Changing an antibody Fv against a Streptomyces PRC-barrel protein

The target, a PRC-barrel domain-containing protein from Streptomyces: MTDTKPSAAEPPAVGTAVVDTARGQVGEVRDVQYGHVYLRPFGGGREWPAEPGFVRTATPTEVLSAQVDR

The starting Fv, heavy and light chains: VH: QVQLQQSGPEVVKPGASVKMSCKASGYSSAYFEIHWVRQKPGQGLDWIGYIVIHKGDTDYDEKFKGKATLTSDTSTSTAYMELSSLRSEDTAVYYCARYGLYGEGGPFFYYWGQGTLVTVSS VL: DIVMTQSPDSLAVSLGERVTMNCKSSQSLFFSINNQNYLAWYQQKPGQSPKLLIYWASTRASGVPDRFSGSGSGTDFTLTISSVQAEDVAVYYCQQQYSGTTFGGGTKLEIK

Folding the sequences together gives this model.
């Protein structure tokens, strides 16, 4: 069966806490352009591009853990 | 389209072990979690734990530590759960489930396998 | 550990009736960073796997009929079926994803 990519009806809003499931990394959405979701580590640092099809919303535990571990 | 196909039912004796599978098909990243949920006959849903397919990272609810062992095979996108030292109270349907990506139900179980019935009888 | 308590344990209603069922969490499920309540509702029909019905407390999952709605915030949540259909016979579970994963005990809906 051909796989269906996750819905892309609406990109994540700026400020949303998400997981880049390709990297296993939590980030905050900073921008959405040209088929990429740009994420920043909590606490600052370099942004990285994530593929929208690999992004999911983070749980509160994931966000809080990422803030502590930086 | 994501699908989770689970292995067939098992009938085992007390003290035995059983290993079941959950094969994910469809386009998805290598870093996704497969969660496992138990449902005893006529009862509700108990979260067991998860495994990240690609990395093999796991986490378990405390009451399943020592009972359940989660492993994975990245090349086949398959998660495995082994239940050990089975007793009659372990008779249940065991589901695998996966979070939705953004726009697909958030970090909630949008995708479910069909369940694997494990019957422990003497 | 967040405890999820559902009420009532069961309901028996006539076709077309409006029903409500409740879910209470022992702690707030609202996360200010995402501005969301980490609460979902599932429907499990006899002999079937659970199906995600409502997420973020009030957002219907794809393909879920408009007669299903979710409401509430913080610790108190409600699932409403505006006009019950025969195919709605199921057990309904709430579930939190704020800290770990916990399901409520379920509310069984029957048609009298």
């Amino acid at each position: 069966m051909t796989d269906t990519k996750p819905s892309a009806a609406e990109p994540p809003a700026v400020g949303t806490a998400v997981v880049d499931t390709a990297r296993g990394q939590v980030g905050e959405v900073r921008d959405v352009q040209y088929g990429h979701v740009y994420l920043r580590p909590f606490g600052g640092g370099r942004e990285w591009p994530a593929e929208p099809g690999f992004v999911r919303t983070a749980t509160p535990t994931e966000v809080l853990s990422a803030q502590v571990d930086r | 389209q994501v699908q989770l196909q689970q292995s067939g039912p098992e009938v085992v004796k007390p003290g035995a072990s059983v290993k079941m599978s959950c094969k994910a098909s469809g386009y998805s990243s290598a870093y996704f979690e497969i969660h496992w949920v138990r449902q005893k006959p006529g009862q509700g849903l108990d979260w067991i734990g998860y495994i990240v397919i690609h990395k093999g990272d796991t986490d378990y609810d405390e009451k399943f530590k020592g009972k359940a062992t989660l492993t994975s095979d990245t090349s086949t996108s398959t998660a495995y759960m082994e239940l050990s030292s089975l007793r009659s109270e372990d008779t249940a349907v065991y589901y695998c489930a996966r979070y939705g990506l953004y726009g697909e139900g958030g970090p909630f179980f949008y995708y479910w396998g069909q369940g694997t019935l494990v019957t422990v009888s003497s | 550990d967040i405890v999820m308590t559902q009420s009532p344990d069961s309901l028996a209603v006539s076709l077309g009736e409006r029903v409500t069922m409740n879910c209470k969490s022992s702690q707030s499920l609202f996360f200010s960073i995402n501005n969301q309540n980490y609460l979902a509702w599932y429907q499990q029909k006899p002999g079937q796997s659970p199906k995600l019905l409502i997420y973020w407390a009030s957002t219907r999952a794809s393909g879920v009929p408009d007669r299903f709605s979710g409401s509430g915030s913080g610790t108190d949540f409600t699932l409403t079926i505006s006009s019950v259909q025969a195919e709605d016979v199921a057990v309904y579970y709430c579930q939190q994803q704020y800290s770990g994963t916990t399901f409520g005990g379920g509310t069984k809906l029957e048609i009298k």

The site includes the target's strand from Phe54 to Thr57, the helix beginning at Pro60, and loops around Pro11 and Thr21. Residues called heavy or light are the antibody's, numbered sequentially along each chain; all others are the target's. Every structure and outcome here is a computed prediction, and nothing has been measured in an assay.

1. What does light F31S do to the starting design? It is predicted to be very harmful. In CDR-L1, light Phe31 rests against Pro60 and Val63, whereas the serine design has no reliable binding pose. A small polar side chain probably cannot cover this hydrophobic patch on the helix.

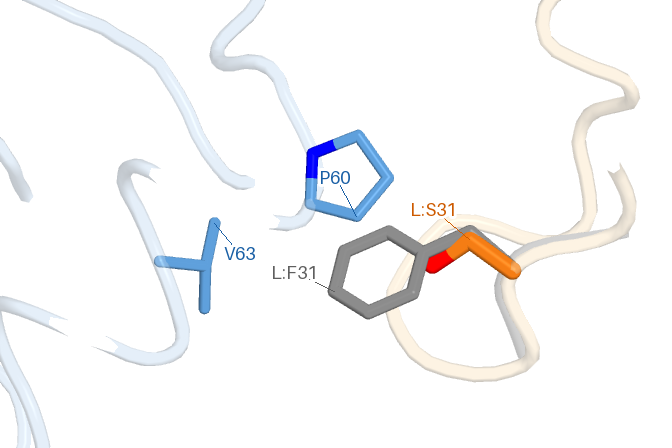
Light F31S overlaid on the earlier pose near Pro60 and Val63, with the old side chain gray, the new one orange and target residues blue. Each close-up shows one of several predicted models, with close polar atoms joined by dashes; a bond that most other predictions lack is treated as absent in the text.

2. How does light Y98V fare? This change is also predicted to be very harmful. Light Tyr98, in CDR-L3, lies against Pro60, and with valine the model cannot place the antibody confidently. Aromatic rings pair well with proline, and valine may be too short to substitute.

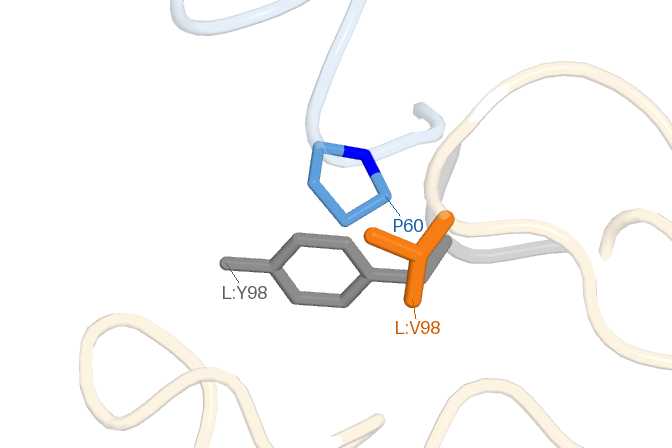
Light Y98V overlaid on the earlier pose, with Pro60.

3. What comes of heavy G100N? The prediction is that it is severely harmful. Heavy Gly100, in CDR-H3, only grazes Arg56, yet asparagine leaves no dependable pose. So faint a contact does not explain the loss; the loop may need glycine's small size or backbone freedom.

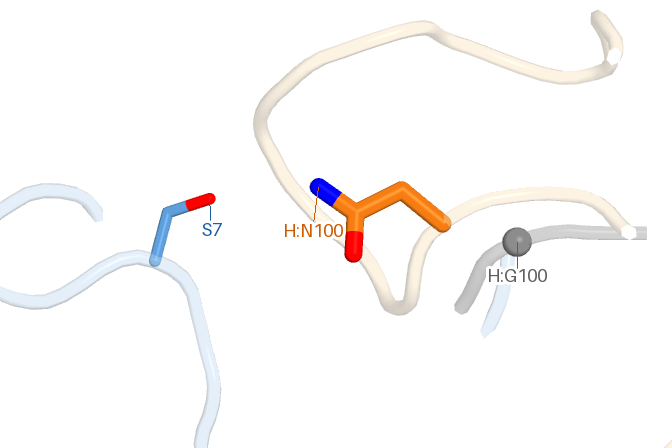
Heavy G100N, with Ser7.

4. What about heavy G26R? It is predicted to be harmful, though less so than the preceding changes. Heavy Gly26, in CDR-H1, makes no lasting contact with the target, and the arginine design has an uncertain pose. The contacts offer no explanation, but a disturbed loop shape is possible.

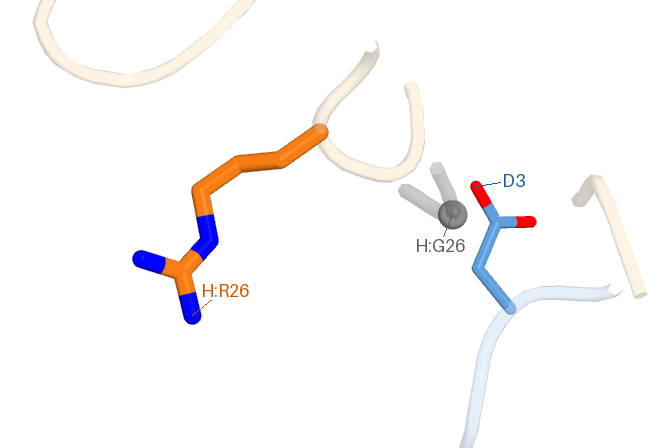
Heavy G26R overlaid on the earlier pose, with Asp3.

5. How does light Y38N turn out? It is predicted to be highly harmful. Light Tyr38, in CDR-L1, hydrogen-bonds to the backbone of Ala58 and presses against Ala58, Thr59 and Pro60. With asparagine, no convincing pose emerges. An amide can form hydrogen bonds too, but presumably lacks the necessary reach and surface.

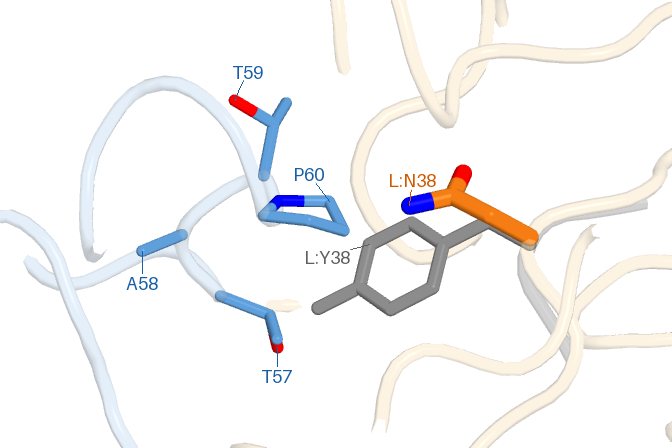
Light Y38N overlaid on the earlier pose, with Thr57, Ala58, Thr59 and Pro60.

6. What happens with heavy Y31R? It is predicted to be very harmful, so the starting design remains the current lead. Heavy Tyr31, in CDR-H1, lies along Thr21, Ala22 and Arg23, while arginine yields no trustworthy pose. Losing the ring and bringing a positive charge near Arg23 could both contribute.

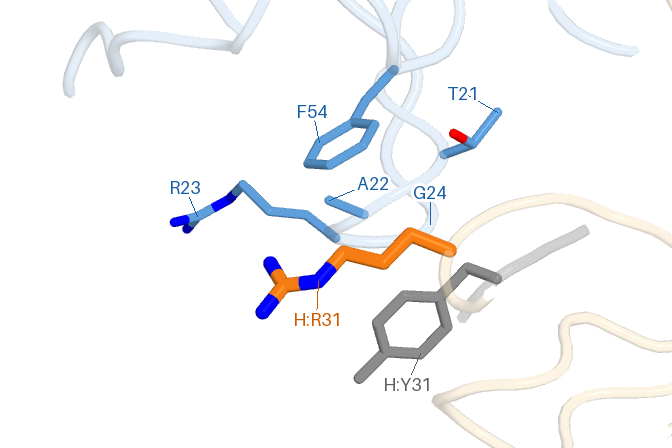
Heavy Y31R, with Thr21, Ala22, Arg23, Gly24 and Phe54.

7. What is the effect of heavy Y99L? The change is predicted to be helpful, and this design becomes the current lead. Tyrosine and leucine at this CDR-H3 position both sit against Arg56, so the contacts alone do not explain the gain. The smaller, nonpolar leucine may fit better along the arginine's hydrocarbon stem.

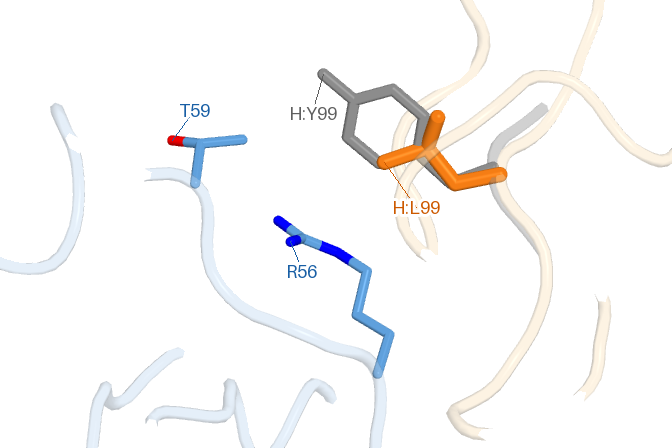
Heavy Y99L, with Arg56 and Thr59.

8. Does heavy L101F make a difference? It is predicted to be harmless but no better, and is not kept. In CDR-H3, heavy Leu101 touches Gly53 and Phe54, whereas phenylalanine touches Gly53 and Pro6. Heavy His54 also gains a hydrogen bond to the backbone of Ala22. Either hydrophobic side chain seems to serve.

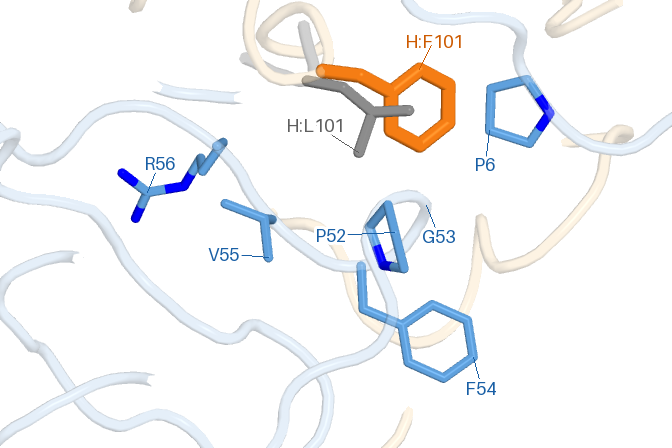
Heavy L101F, with Pro6 and the stretch from Pro52 to Arg56.

9. Where does light Y98R leave the design? Its predicted effect is strongly harmful. In the current lead, light Tyr98 meets Pro60 and uses its backbone to hydrogen-bond with Thr61. Arginine, like valine, gives no credible pose. As neither a short hydrophobic side chain nor a long charged one suffices, the ring probably matters.

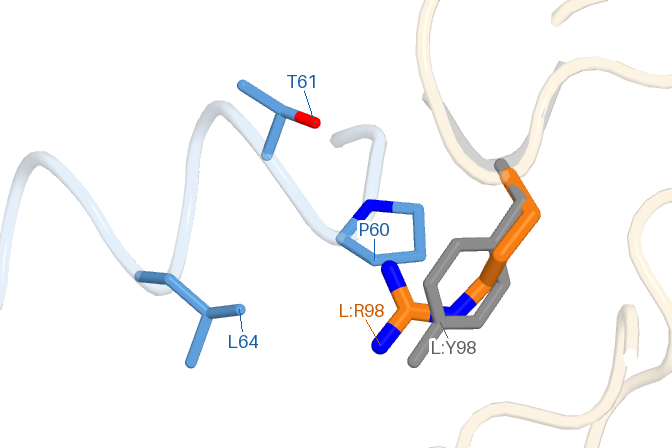
Light Y98R overlaid on the earlier pose, with Pro60, Thr61 and Leu64.

10. What follows from heavy Y27F? Harmless is the prediction, and the current lead stays as it is. Heavy Tyr27, in CDR-H1, leans on Phe54, but phenylalanine holds no consistent contact. Heavy Ser28 and heavy Tyr31 also lose Phe54, and heavy Phe32 loses Thr21. The contacts do not reveal why these losses cost so little.

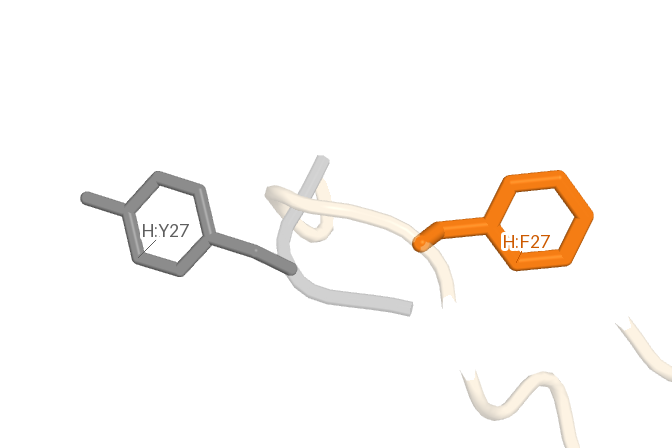
Heavy Y27F, with the old binder overlaid on the new pose and no target residue close enough to draw.

11. How does heavy L99D compare with the current lead? It is predicted to be severely harmful. Heavy Leu99 lies against Arg56, and although aspartate might seem a natural partner for arginine, no reliable pose results. Heavy Glu33 already forms a salt bridge with Arg56. This position probably needs the packing surface that leucine, and less well tyrosine, provides.

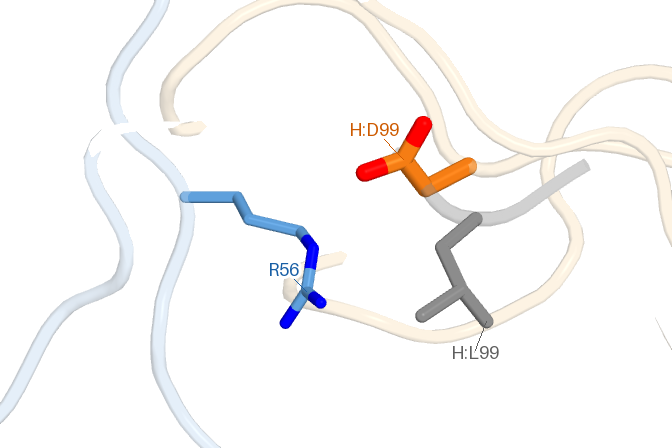
Heavy L99D, with Arg56.

12. What does heavy S28N do? It is predicted to be helpful and joins heavy Y99L in the current lead. Heavy Ser28, in CDR-H1, touches Phe54. Asparagine keeps that contact and adds a hydrogen bond to the backbone of Gly53, which its longer, amide-tipped side chain can apparently reach.

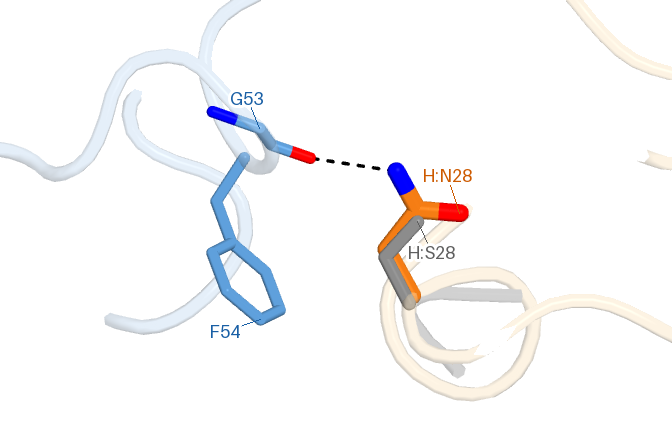
Heavy S28N, with Gly53 and Phe54.

13. What comes of light G100D? This change is predicted to be harmless, with no advantage, and is left behind. Light Gly100, in CDR-L3, just brushes Thr61, and aspartate makes no persistent contact. The position seems peripheral enough to accept a charge.

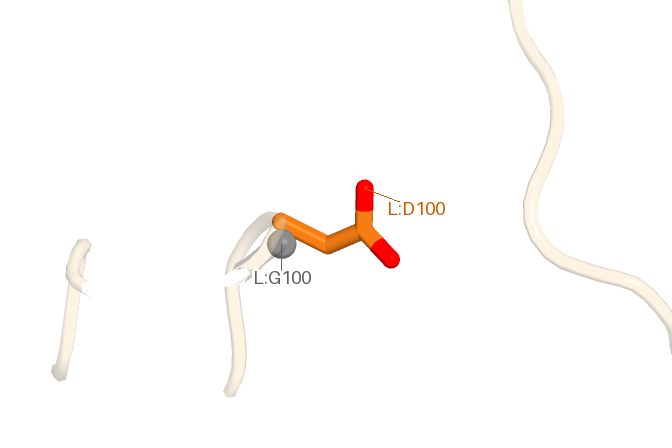
Light G100D, with no target residue close enough to draw.

14. How does heavy G103N fare? It is predicted to be helpful and is carried into the current lead. Heavy Gly103, in CDR-H3, scarcely reaches Ala9, while asparagine settles against Pro6. Heavy Tyr102 gains a hydrogen bond to the backbone of Glu10 and a contact with Pro52, and light Ser99 gains a hydrogen bond to Thr61. The benefit may come from both the new side chain and these adjustments.

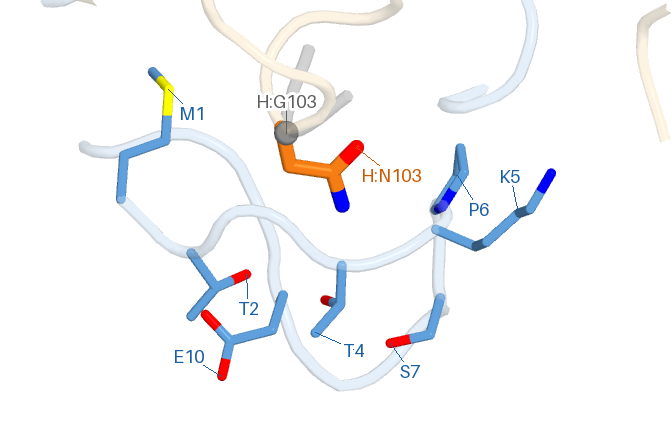
Heavy G103N, with N-terminal target residues including Lys5, Pro6, Ser7 and Glu10.

15. What happens with heavy N28T? The model predicts it to be harmful. Threonine loses asparagine's hydrogen bond to Gly53 and only skims Phe54. Heavy Ser29 gains packing and hydrogen bonds with Thr21, but heavy Tyr31 loses Phe54, and heavy Phe32 loses Thr21 and Arg56. Like serine, threonine is probably too short to reach Gly53, and asparagine stays.

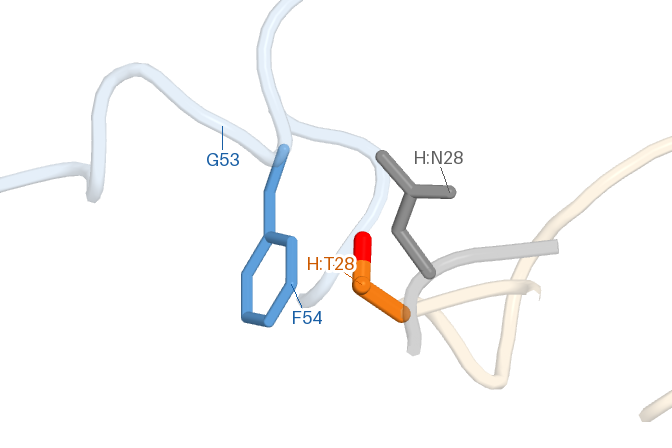
Heavy N28T, with Gly53 and Phe54.

16. What is the effect of light Y38G? It is predicted to be very harmful. Glycine removes the side chain that hydrogen-bonds to the backbone of Ala58 and covers Thr59 and Pro60, and the pose becomes unreliable. Together with the asparagine result, this suggests a need for tyrosine's size and reach.

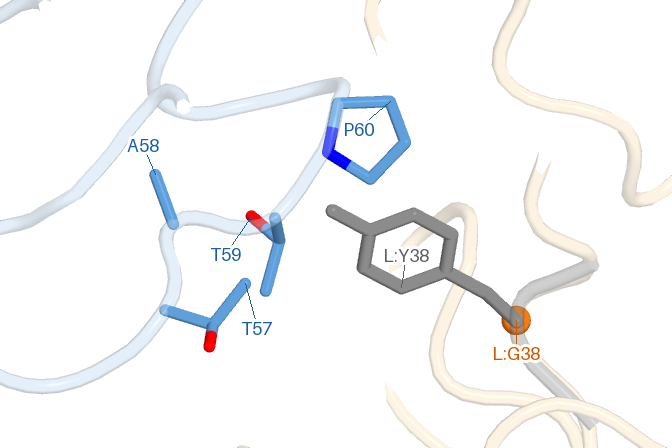
Light Y38G overlaid on the earlier pose, with Thr57, Ala58, Thr59 and Pro60.

The best design overall is design 14, carrying heavy Y99L, S28N and G103N. It is predicted to bind far better than the start, with a confidently modelled interface.

Its sequence: VH: QVQLQQSGPEVVKPGASVKMSCKASGYNSAYFEIHWVRQKPGQGLDWIGYIVIHKGDTDYDEKFKGKATLTSDTSTSTAYMELSSLRSEDTAVYYCARLGLYNEGGPFFYYWGQGTLVTVSS VL: DIVMTQSPDSLAVSLGERVTMNCKSSQSLFFSINNQNYLAWYQQKPGQSPKLLIYWASTRASGVPDRFSGSGSGTDFTLTISSVQAEDVAVYYCQQQYSGTTFGGGTKLEIK

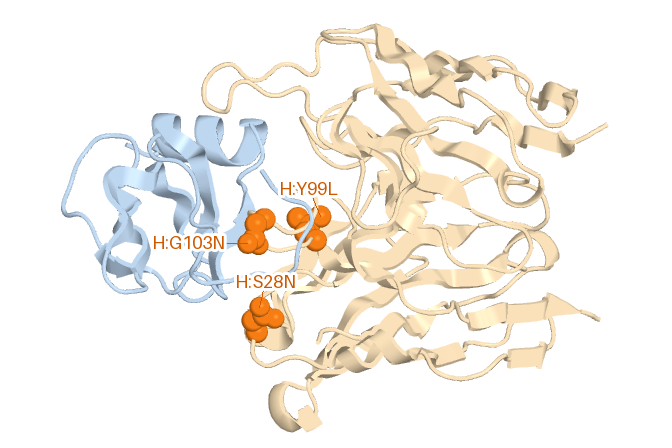
The final complex, with the target pale blue, the binder pale orange and side chains that differ from the start as orange spheres.

What, then, does this target want from a binder? The predictions favor aromatic rings around Pro60, supplied by light Phe31, Tyr38 and Tyr98, and another, heavy Tyr31, against the Thr21 loop. At Arg56 they favor leucine at heavy 99, alongside the salt bridge from heavy Glu33. Asparagine suits heavy 28, where it reaches the backbone of Gly53, and heavy 103, where it meets Pro6. Heavy 101 accepts leucine or phenylalanine. Heavy Tyr102 lies against Pro11 and Pro12 and pairs backbone to backbone with Val55, though neither it nor heavy Glu33 is varied here.

The predictions weigh against trading the rings at Pro60 and the Thr21 loop for small or charged side chains, placing aspartate at heavy 99, or shortening heavy Asn28. They also favor keeping the glycines at heavy 26 and 100, even though these make little or no contact with the target.